Interviewer: The target is the S23 ribosomal protein, with this sequence: MHKEYQYSFEKLKVWQNARKFVLEVYQITDKFPKHERFGLIDQIRRASVSIPANIAEGSSRLSSKDQAHFTNISYSSLMEVLSHFYLALDLKYINEKIFNDLKLKIYEISNQLNSLRKSQINK

The starting minibinder is: MVTVDDVKRAARRGDTAELYRLLVETIRQLRRRARRDPDARLEAFDQLFELNDFFGGNPDLFLEAAARVFAE

This is the structural model for those sequences.
Amino acid sequence: MHKEYQYSFEKLKVWQNARKFVLEVYQITDKFPKHERFGLIDQIRRASVSIPANIAEGSSRLSSKDQAHFTNISYSSLMEVLSHFYLALDLKYINEKIFNDLKLKIYEISNQLNSLRKSQINK
Amino acid sequence: MVTVDDVKRAARRGDTAELYRLLVETIRQLRRRARRDPDARLEAFDQLFELNDFFGGNPDLFLEAAARVFAE
Repeated sequence: MHKEYQYSFEKLKVWQNARKFVLEVYQITDKFPKHERFGLIDQIRRASVSIPANIAEGSSRLSSKDQAHFTNISYSSLMEVLSHFYLALDLKYINEKIFNDLKLKIYEISNQLNSLRKSQINK
Repeated sequence: MVTVDDVKRAARRGDTAELYRLLVETIRQLRRRARRDPDARLEAFDQLFELNDFFGGNPDLFLEAAARVFAE
């Protein structure tokens, strides 16, 4: 391609932040015990990847209802990640400082998903 | 049926244990409705985000309840 092209979802701040969050999830879960590789590590990573993926999917939809539907799926995946990190905290795979930092980032993304959803239904 | 207003009333009373139970049940009802009825999905998530905004000053209990339900 001779010129730079950017899909509409690439311009969304929430997509950019969700993408960065996925990287952090991989970095944190790299430190988990290796016996969790196909257990908790896999579960957290799959849920985290779904967050930006569903934001991107929604941007391709024609109707506001469909767009909001995929934003809602992203929120569900975000809460699933939070649930898994509660378990990681209980198992002592992360400390409270790391968990509280993750929780703050999850809350920020949840607020951005809400803003995106409002913009989709208010068109 | 537990409503968003029931949750808000419990929050004003300051009964944390009752509030957590009501939050979990309310979010669970909203999630079930959204999964079973695509036409009600938008309204269910409107109510979920209404709760999110209501607890914006101290979201920890809401986030814990939501995390529990969406992991079920």

Designer: All structures and outcomes here are computed predictions, unchecked by experiment.

Interviewer: The binder's Asp46, in helix 3, forms a salt bridge with the target's Arg117. Is Asp46Trp likely to make the binder stickier?

Designer: No, likely far less sticky, so the starting design remains the running best. The variant has no reliable placement on the target. Losing the charge pair, adding a bulky ring, or both could be responsible.

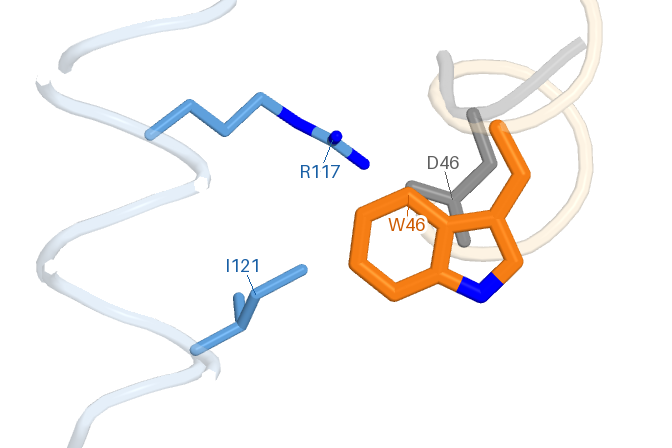
Asp46Trp is overlaid on the earlier pose, with the old side chain gray, the new one orange, and target residues Arg117 and Ile121 blue. Only one of the repeated predictions is pictured each time, with dashes for its possible hydrogen bonds; some don't hold up in repeat predictions, and the text doesn't count them.

Interviewer: The binder's loop residue Gly56 grazes target Tyr107, and its Ala71, in helix 4, grazes target Ser83. Does Gly56Ala+Ala71Gly weaken or strengthen the grip?

Designer: It strengthens the predicted grip, and this becomes the running best. Ala56 makes a backbone hydrogen bond to Tyr107, while Gly71 still only brushes Ser83. Alanine may steady the loop, but neither swap can be credited alone.

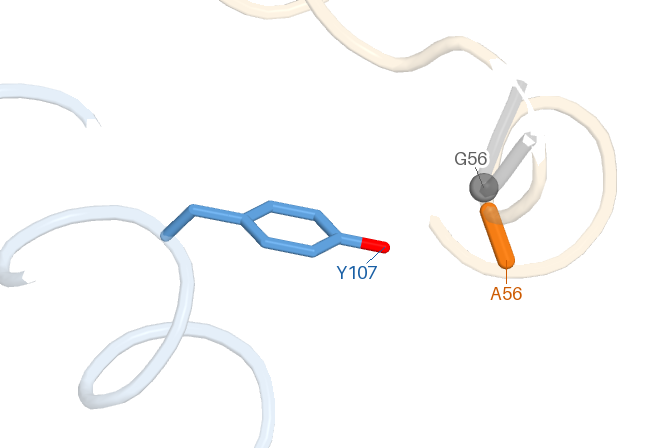
Gly56Ala is shown beside target Tyr107.

Interviewer: In binder helix 4, Glu64 rests against target Tyr86, and Gly71 skims target Ser83. What would you expect from Glu64Ala+Gly71Ala?

Designer: Expect weaker binding, likely. Ala64 hardly reaches Tyr86, and Ala71 remains marginal. Shortening residue 64 may uncover the aromatic ring, though reversing the earlier swap at 71 could also contribute.

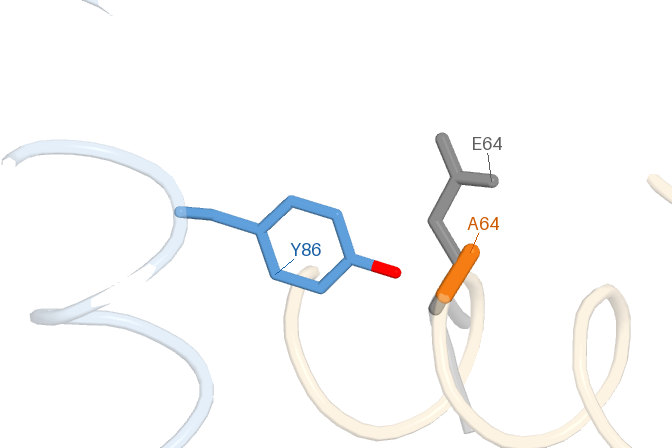
Glu64Ala is shown beside target Tyr86.

Interviewer: In binder helix 3, Phe45 lies against target Asn72 and Tyr75, and Phe49 against target Tyr75, Asn114 and Arg117. How would Phe45Gln+Phe49Met change engagement?

Designer: It greatly weakens predicted engagement. Gln45 keeps only Asn72, and Met49 only Asn114. The binder also loses Asp39's salt bridge to target Lys65, Arg41's hydrogen bond to target His69, and Phe70's contact with Tyr75. The two rings probably form a broad seat for that tyrosine that flexible chains cannot reproduce.

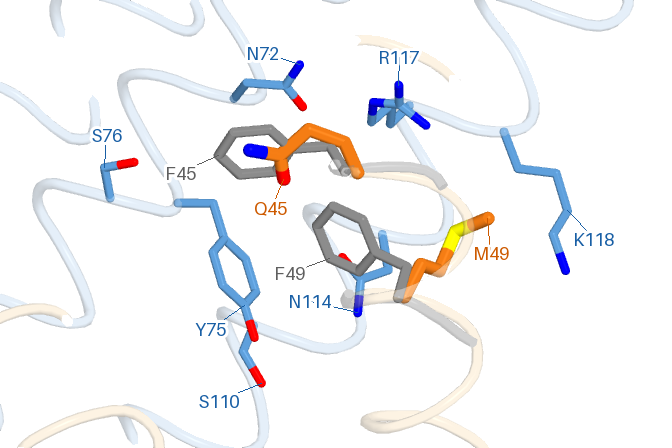
Phe45Gln+Phe49Met is shown with target residues including Asn72, Tyr75, Asn114 and Arg117.

Interviewer: Is Glu64Arg, reversing the binder's charge beside target Tyr86, likely to make it stickier?

Designer: No, likely about unchanged, so Glu64 stays. Arginine also lies against Tyr86, and binder Leu42 gains contact with target Ala68. Reaching the ring seems to matter more here than the sign of the charge.

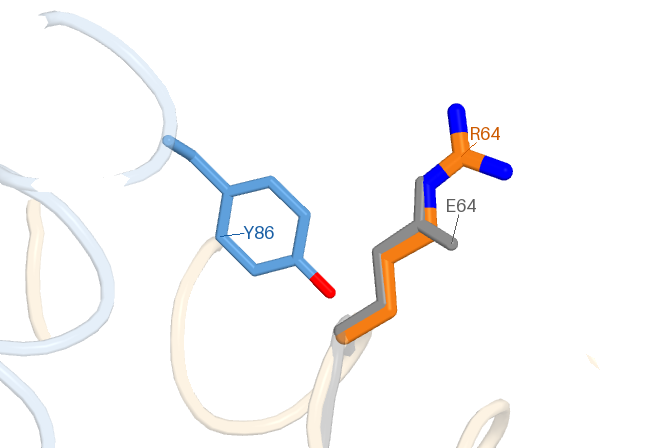
Glu64Arg is shown beside target Tyr86.

Interviewer: Binder Leu42, in helix 3, touches target Lys65 and has a backbone hydrogen bond to target Arg117. Binder Ala67, in helix 4, nestles against target Leu82, Ser83 and Tyr86, with a backbone hydrogen bond to that serine. Does Leu42Trp+Ala67Ser weaken or strengthen the grip?

Designer: It weakens the modelled grip. Both positions keep their contacts, and Trp42 adds target Ala68 and Ile121. However, binder Asp39 loses its bridge to Lys65, and binder Phe45 leaves target Tyr75. Tryptophan may displace its neighbours, or serine's hydroxyl may suit a largely nonpolar niche poorly.

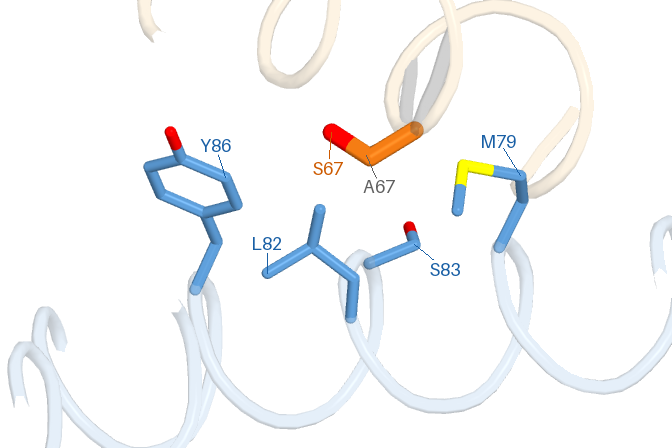
Ala67Ser is shown among target Met79, Leu82, Ser83 and Tyr86.

Interviewer: Binder Leu48, in helix 3, leans on target Tyr75, as binder Glu64 does on target Tyr86. What would you expect from Leu48Ser+Glu64Asp?

Designer: Expect much weaker binding. No dependable bound arrangement emerges. Both swaps shorten a side chain that meets a tyrosine, so lost packing is plausible, though their shares cannot be separated.

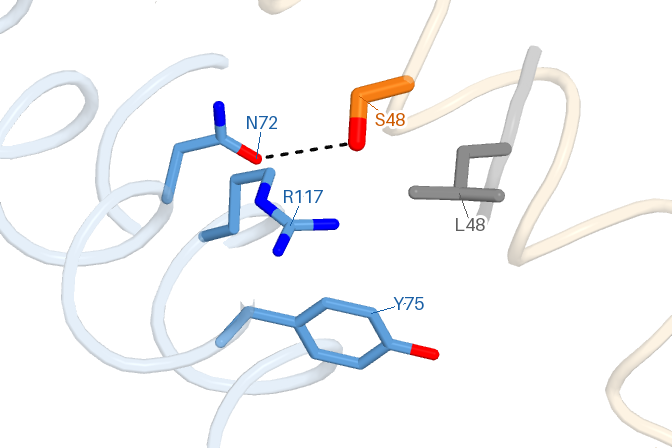
Leu48Ser is shown with target Asn72, Tyr75 and Arg117.

Interviewer: Binder Ala17, in helix 2, has no lasting target contact, while Glu64 meets the target's Tyr86. Is Ala17Glu+Glu64Arg likely to be stickier?

Designer: No, likely much the same, and neither swap is kept. Glu17 finds no stable partner, and Arg64 again covers Tyr86, consistent with either long side chain serving there.

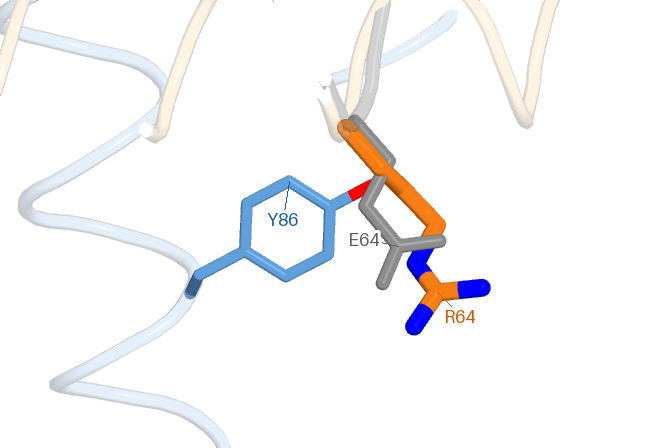
Glu64Arg is shown next to target Tyr86.

Interviewer: Binder Asp39, in helix 3, forms a salt bridge with target Lys65. Does Asp39Gln weaken or strengthen the grip?

Designer: Neither, the predicted grip is essentially unchanged, and Asp39 stays. Glutamine hydrogen-bonds to the same lysine, suggesting that a neutral polar partner is enough.

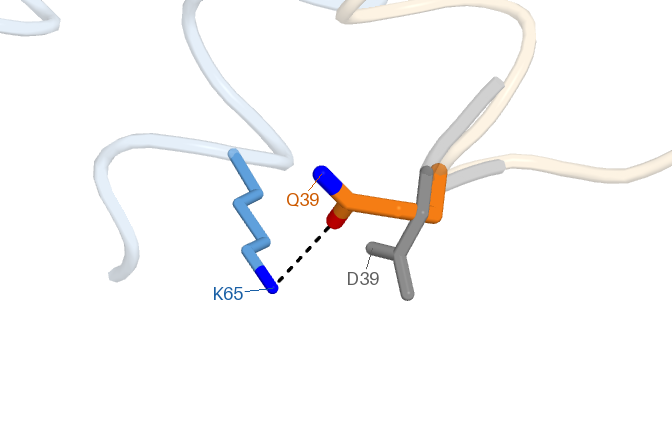
Asp39Gln is shown beside target Lys65.

Interviewer: What would you expect from Leu48Phe, where the binder's leucine meets target Tyr75?

Designer: Expect far weaker binding, probably. Phenylalanine still touches Tyr75, so the contacts don't explain the drop. Perhaps a larger, flat ring fits this space less well than branched leucine.

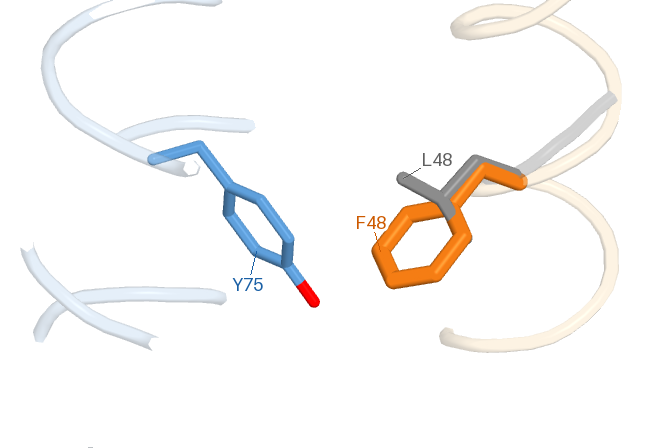
Leu48Phe is shown beside target Tyr75.

Interviewer: Binder Asp53, in helix 3, hydrogen-bonds to target Asn114 and forms a salt bridge with target Lys118. Binder Phe70, in helix 4, covers target Tyr75, Ser76 and Met79. How would Asp53Tyr+Phe70Gln change engagement?

Designer: It sharply weakens computed engagement, leaving the binder's position uncertain. A charge pair and a hydrophobic contact surface are removed together, and either loss might dominate.

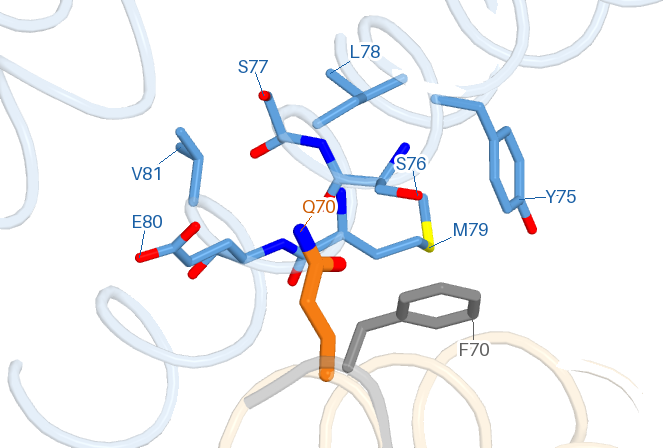
Phe70Gln is overlaid on the earlier pose, with target residues including Tyr75, Ser76 and Met79.

Interviewer: Binder Ala67 sits against target Leu82, Ser83 and Tyr86. Is Ala67Leu likely to make the binder stickier?

Designer: No, likely far less sticky. The variant cannot be placed with confidence. Alanine's methyl group probably fills the available room, so leucine would hold the helices apart.

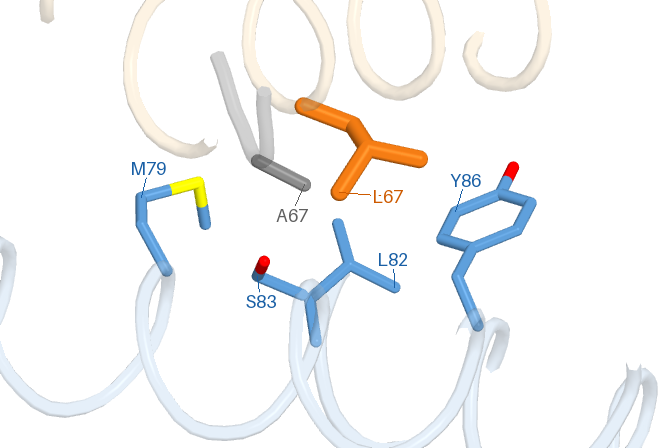
Ala67Leu is shown among target Met79, Leu82, Ser83 and Tyr86.

Interviewer: Binder Arg41, in helix 3, touches and hydrogen-bonds to target His69. Does Arg41Gln weaken or strengthen the grip?

Designer: It greatly strengthens the predicted grip, joining Gly56Ala+Ala71Gly in the running best. Gln41 lies against target His69 and Asn72 and hydrogen-bonds to both, and also to the histidine's backbone. Binder Leu42 gains target Ala68, while binder Phe70 loses target Tyr75. The shorter amide can both donate and accept hydrogen bonds, which probably suits this polar patch.

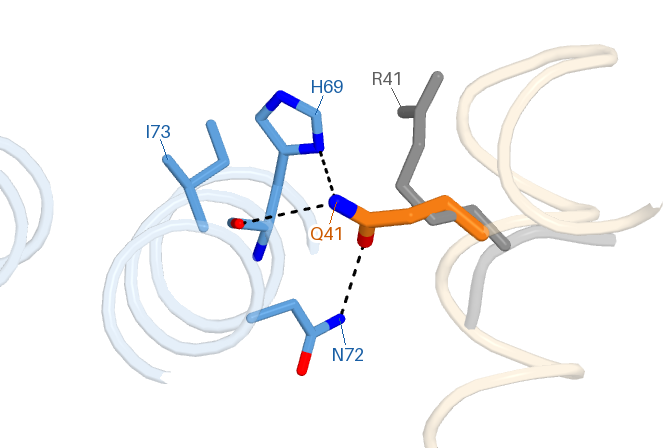
Arg41Gln is shown with target His69, Asn72 and Ile73.

Interviewer: Binder Leu19, in helix 2, makes no consistent target contact. What would you expect from Leu19Thr?

Designer: Expect roughly unchanged binding, so Leu19 stays. Threonine doesn't settle against the target either, which is probably why the swap matters so little.

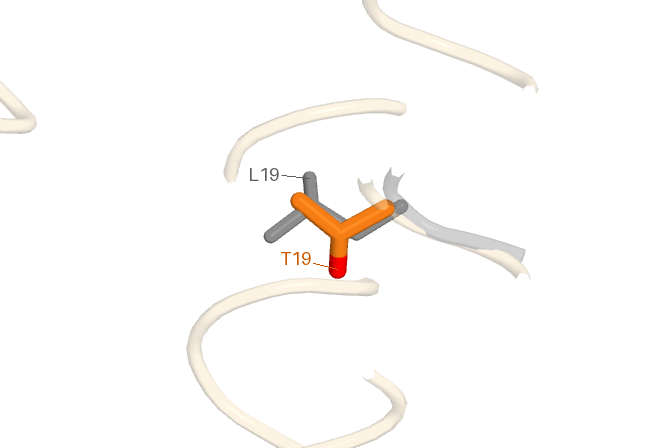
Leu19Thr is shown with no target residue near enough to draw.

Interviewer: How would Gln41Met change engagement, given the binder glutamine's hydrogen bonds to target His69 and Asn72?

Designer: It weakens predicted engagement. Methionine touches both residues but makes none of those bonds, although binder Phe70 regains target Tyr75. Since the side chains are similar in size, glutamine's advantage probably lies in its amide.

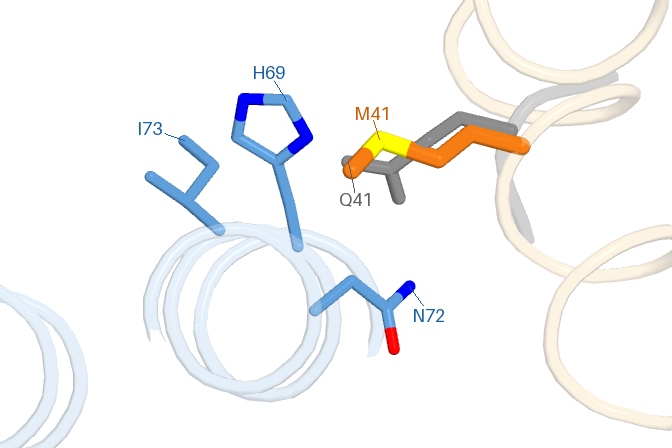
Gln41Met is shown with target His69, Asn72 and Ile73.

Interviewer: Binder Leu42 now rests on target Lys65 and Ala68, with its backbone hydrogen bond to target Arg117. Is Leu42Asp likely to be stickier?

Designer: No, likely less sticky. Asp42 retains only the backbone bond. Binder Gln41 loses its packing against target His69, and binder Leu63 against target Met79, though binder Phe70 recovers target Tyr75. A short, charged group seems a poor substitute for leucine's nonpolar surface.

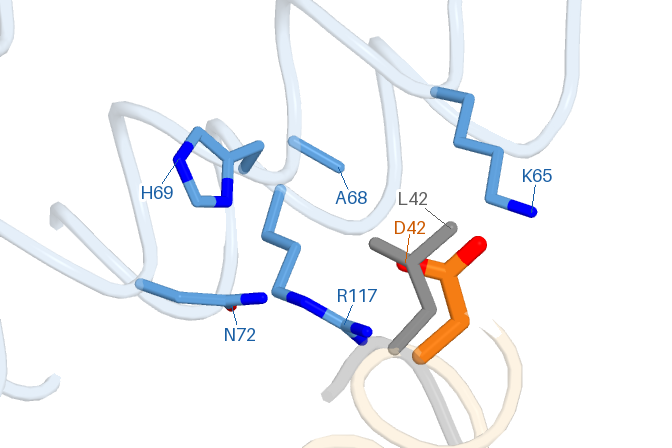
Leu42Asp is shown with target Lys65, Ala68, His69, Asn72 and Arg117.

Interviewer: With binder Leu42 on target Lys65 and Ala68, and binder Ala67 against target Leu82, Ser83 and Tyr86, does Leu42Val+Ala67Lys weaken or strengthen the grip?

Designer: It greatly weakens the predicted grip. Val42 keeps only the backbone bond to target Arg117, while Lys67 keeps its neighbours but loses the backbone bond to Ser83. Binder Gln41 loses its packing against target His69 and Asn72, and its hydrogen bond to the latter. New contacts from binder Phe49, Leu63 and Glu64 to target Leu113, Leu82 and Tyr86, respectively, don't compensate. Valine may be too short, lysine too large, or both.

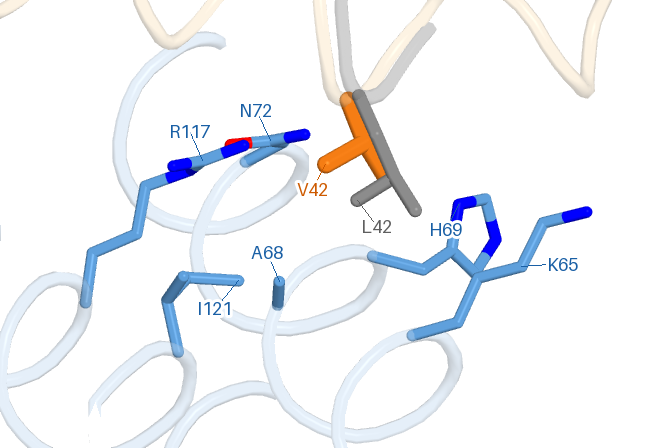
Leu42Val is shown with target residues including Lys65, Ala68 and Arg117.

Interviewer: Which design comes out best overall?

Designer: The one carrying Arg41Gln+Gly56Ala+Ala71Gly. It is predicted to bind far better than the start, with a confidently modelled interface. Its sequence is: MVTVDDVKRAARRGDTAELYRLLVETIRQLRRRARRDPDAQLEAFDQLFELNDFFAGNPDLFLEAAARVFGE

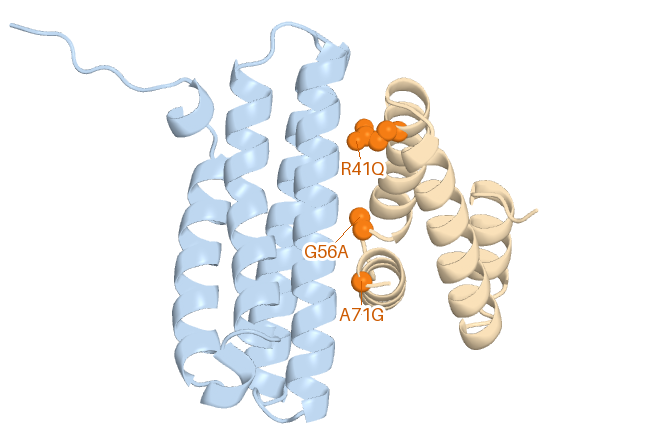
The final complex has the target in pale blue, the binder in pale orange, and side chains that differ from the start as orange spheres.

Interviewer: What does this target want from a binder?

Designer: The predictions favor a closely fitted nonpolar centre on binder helices 3 and 4. The binder's Phe45, Leu48 and Phe49 gather around target Tyr75, while its Leu63, Ala66 and Phe70 cover target Met79. On the binder, leucine is favored at 42 and 48, and small alanine at 67.

Around that centre, they favor matched polar partners, most clearly binder Gln41 bonding to target His69 and Asn72. The binder's acidic Asp46, Asp53 and Asp60 pair with target Arg117, Lys118 and Lys103, though no variant probes Asp60. Binder position 39 accepts aspartate or glutamine, and 64 accepts glutamate or arginine. The binder's Ala56 and Gly71 are supported only as a pair.

They argue against tryptophan at binder position 46, phenylalanine at 48, leucine at 67, aspartate at 42, methionine at 41, and replacing the rings at 45 and 49 together. Extra hydrophobic bulk appears to be no substitute for a side chain that fits.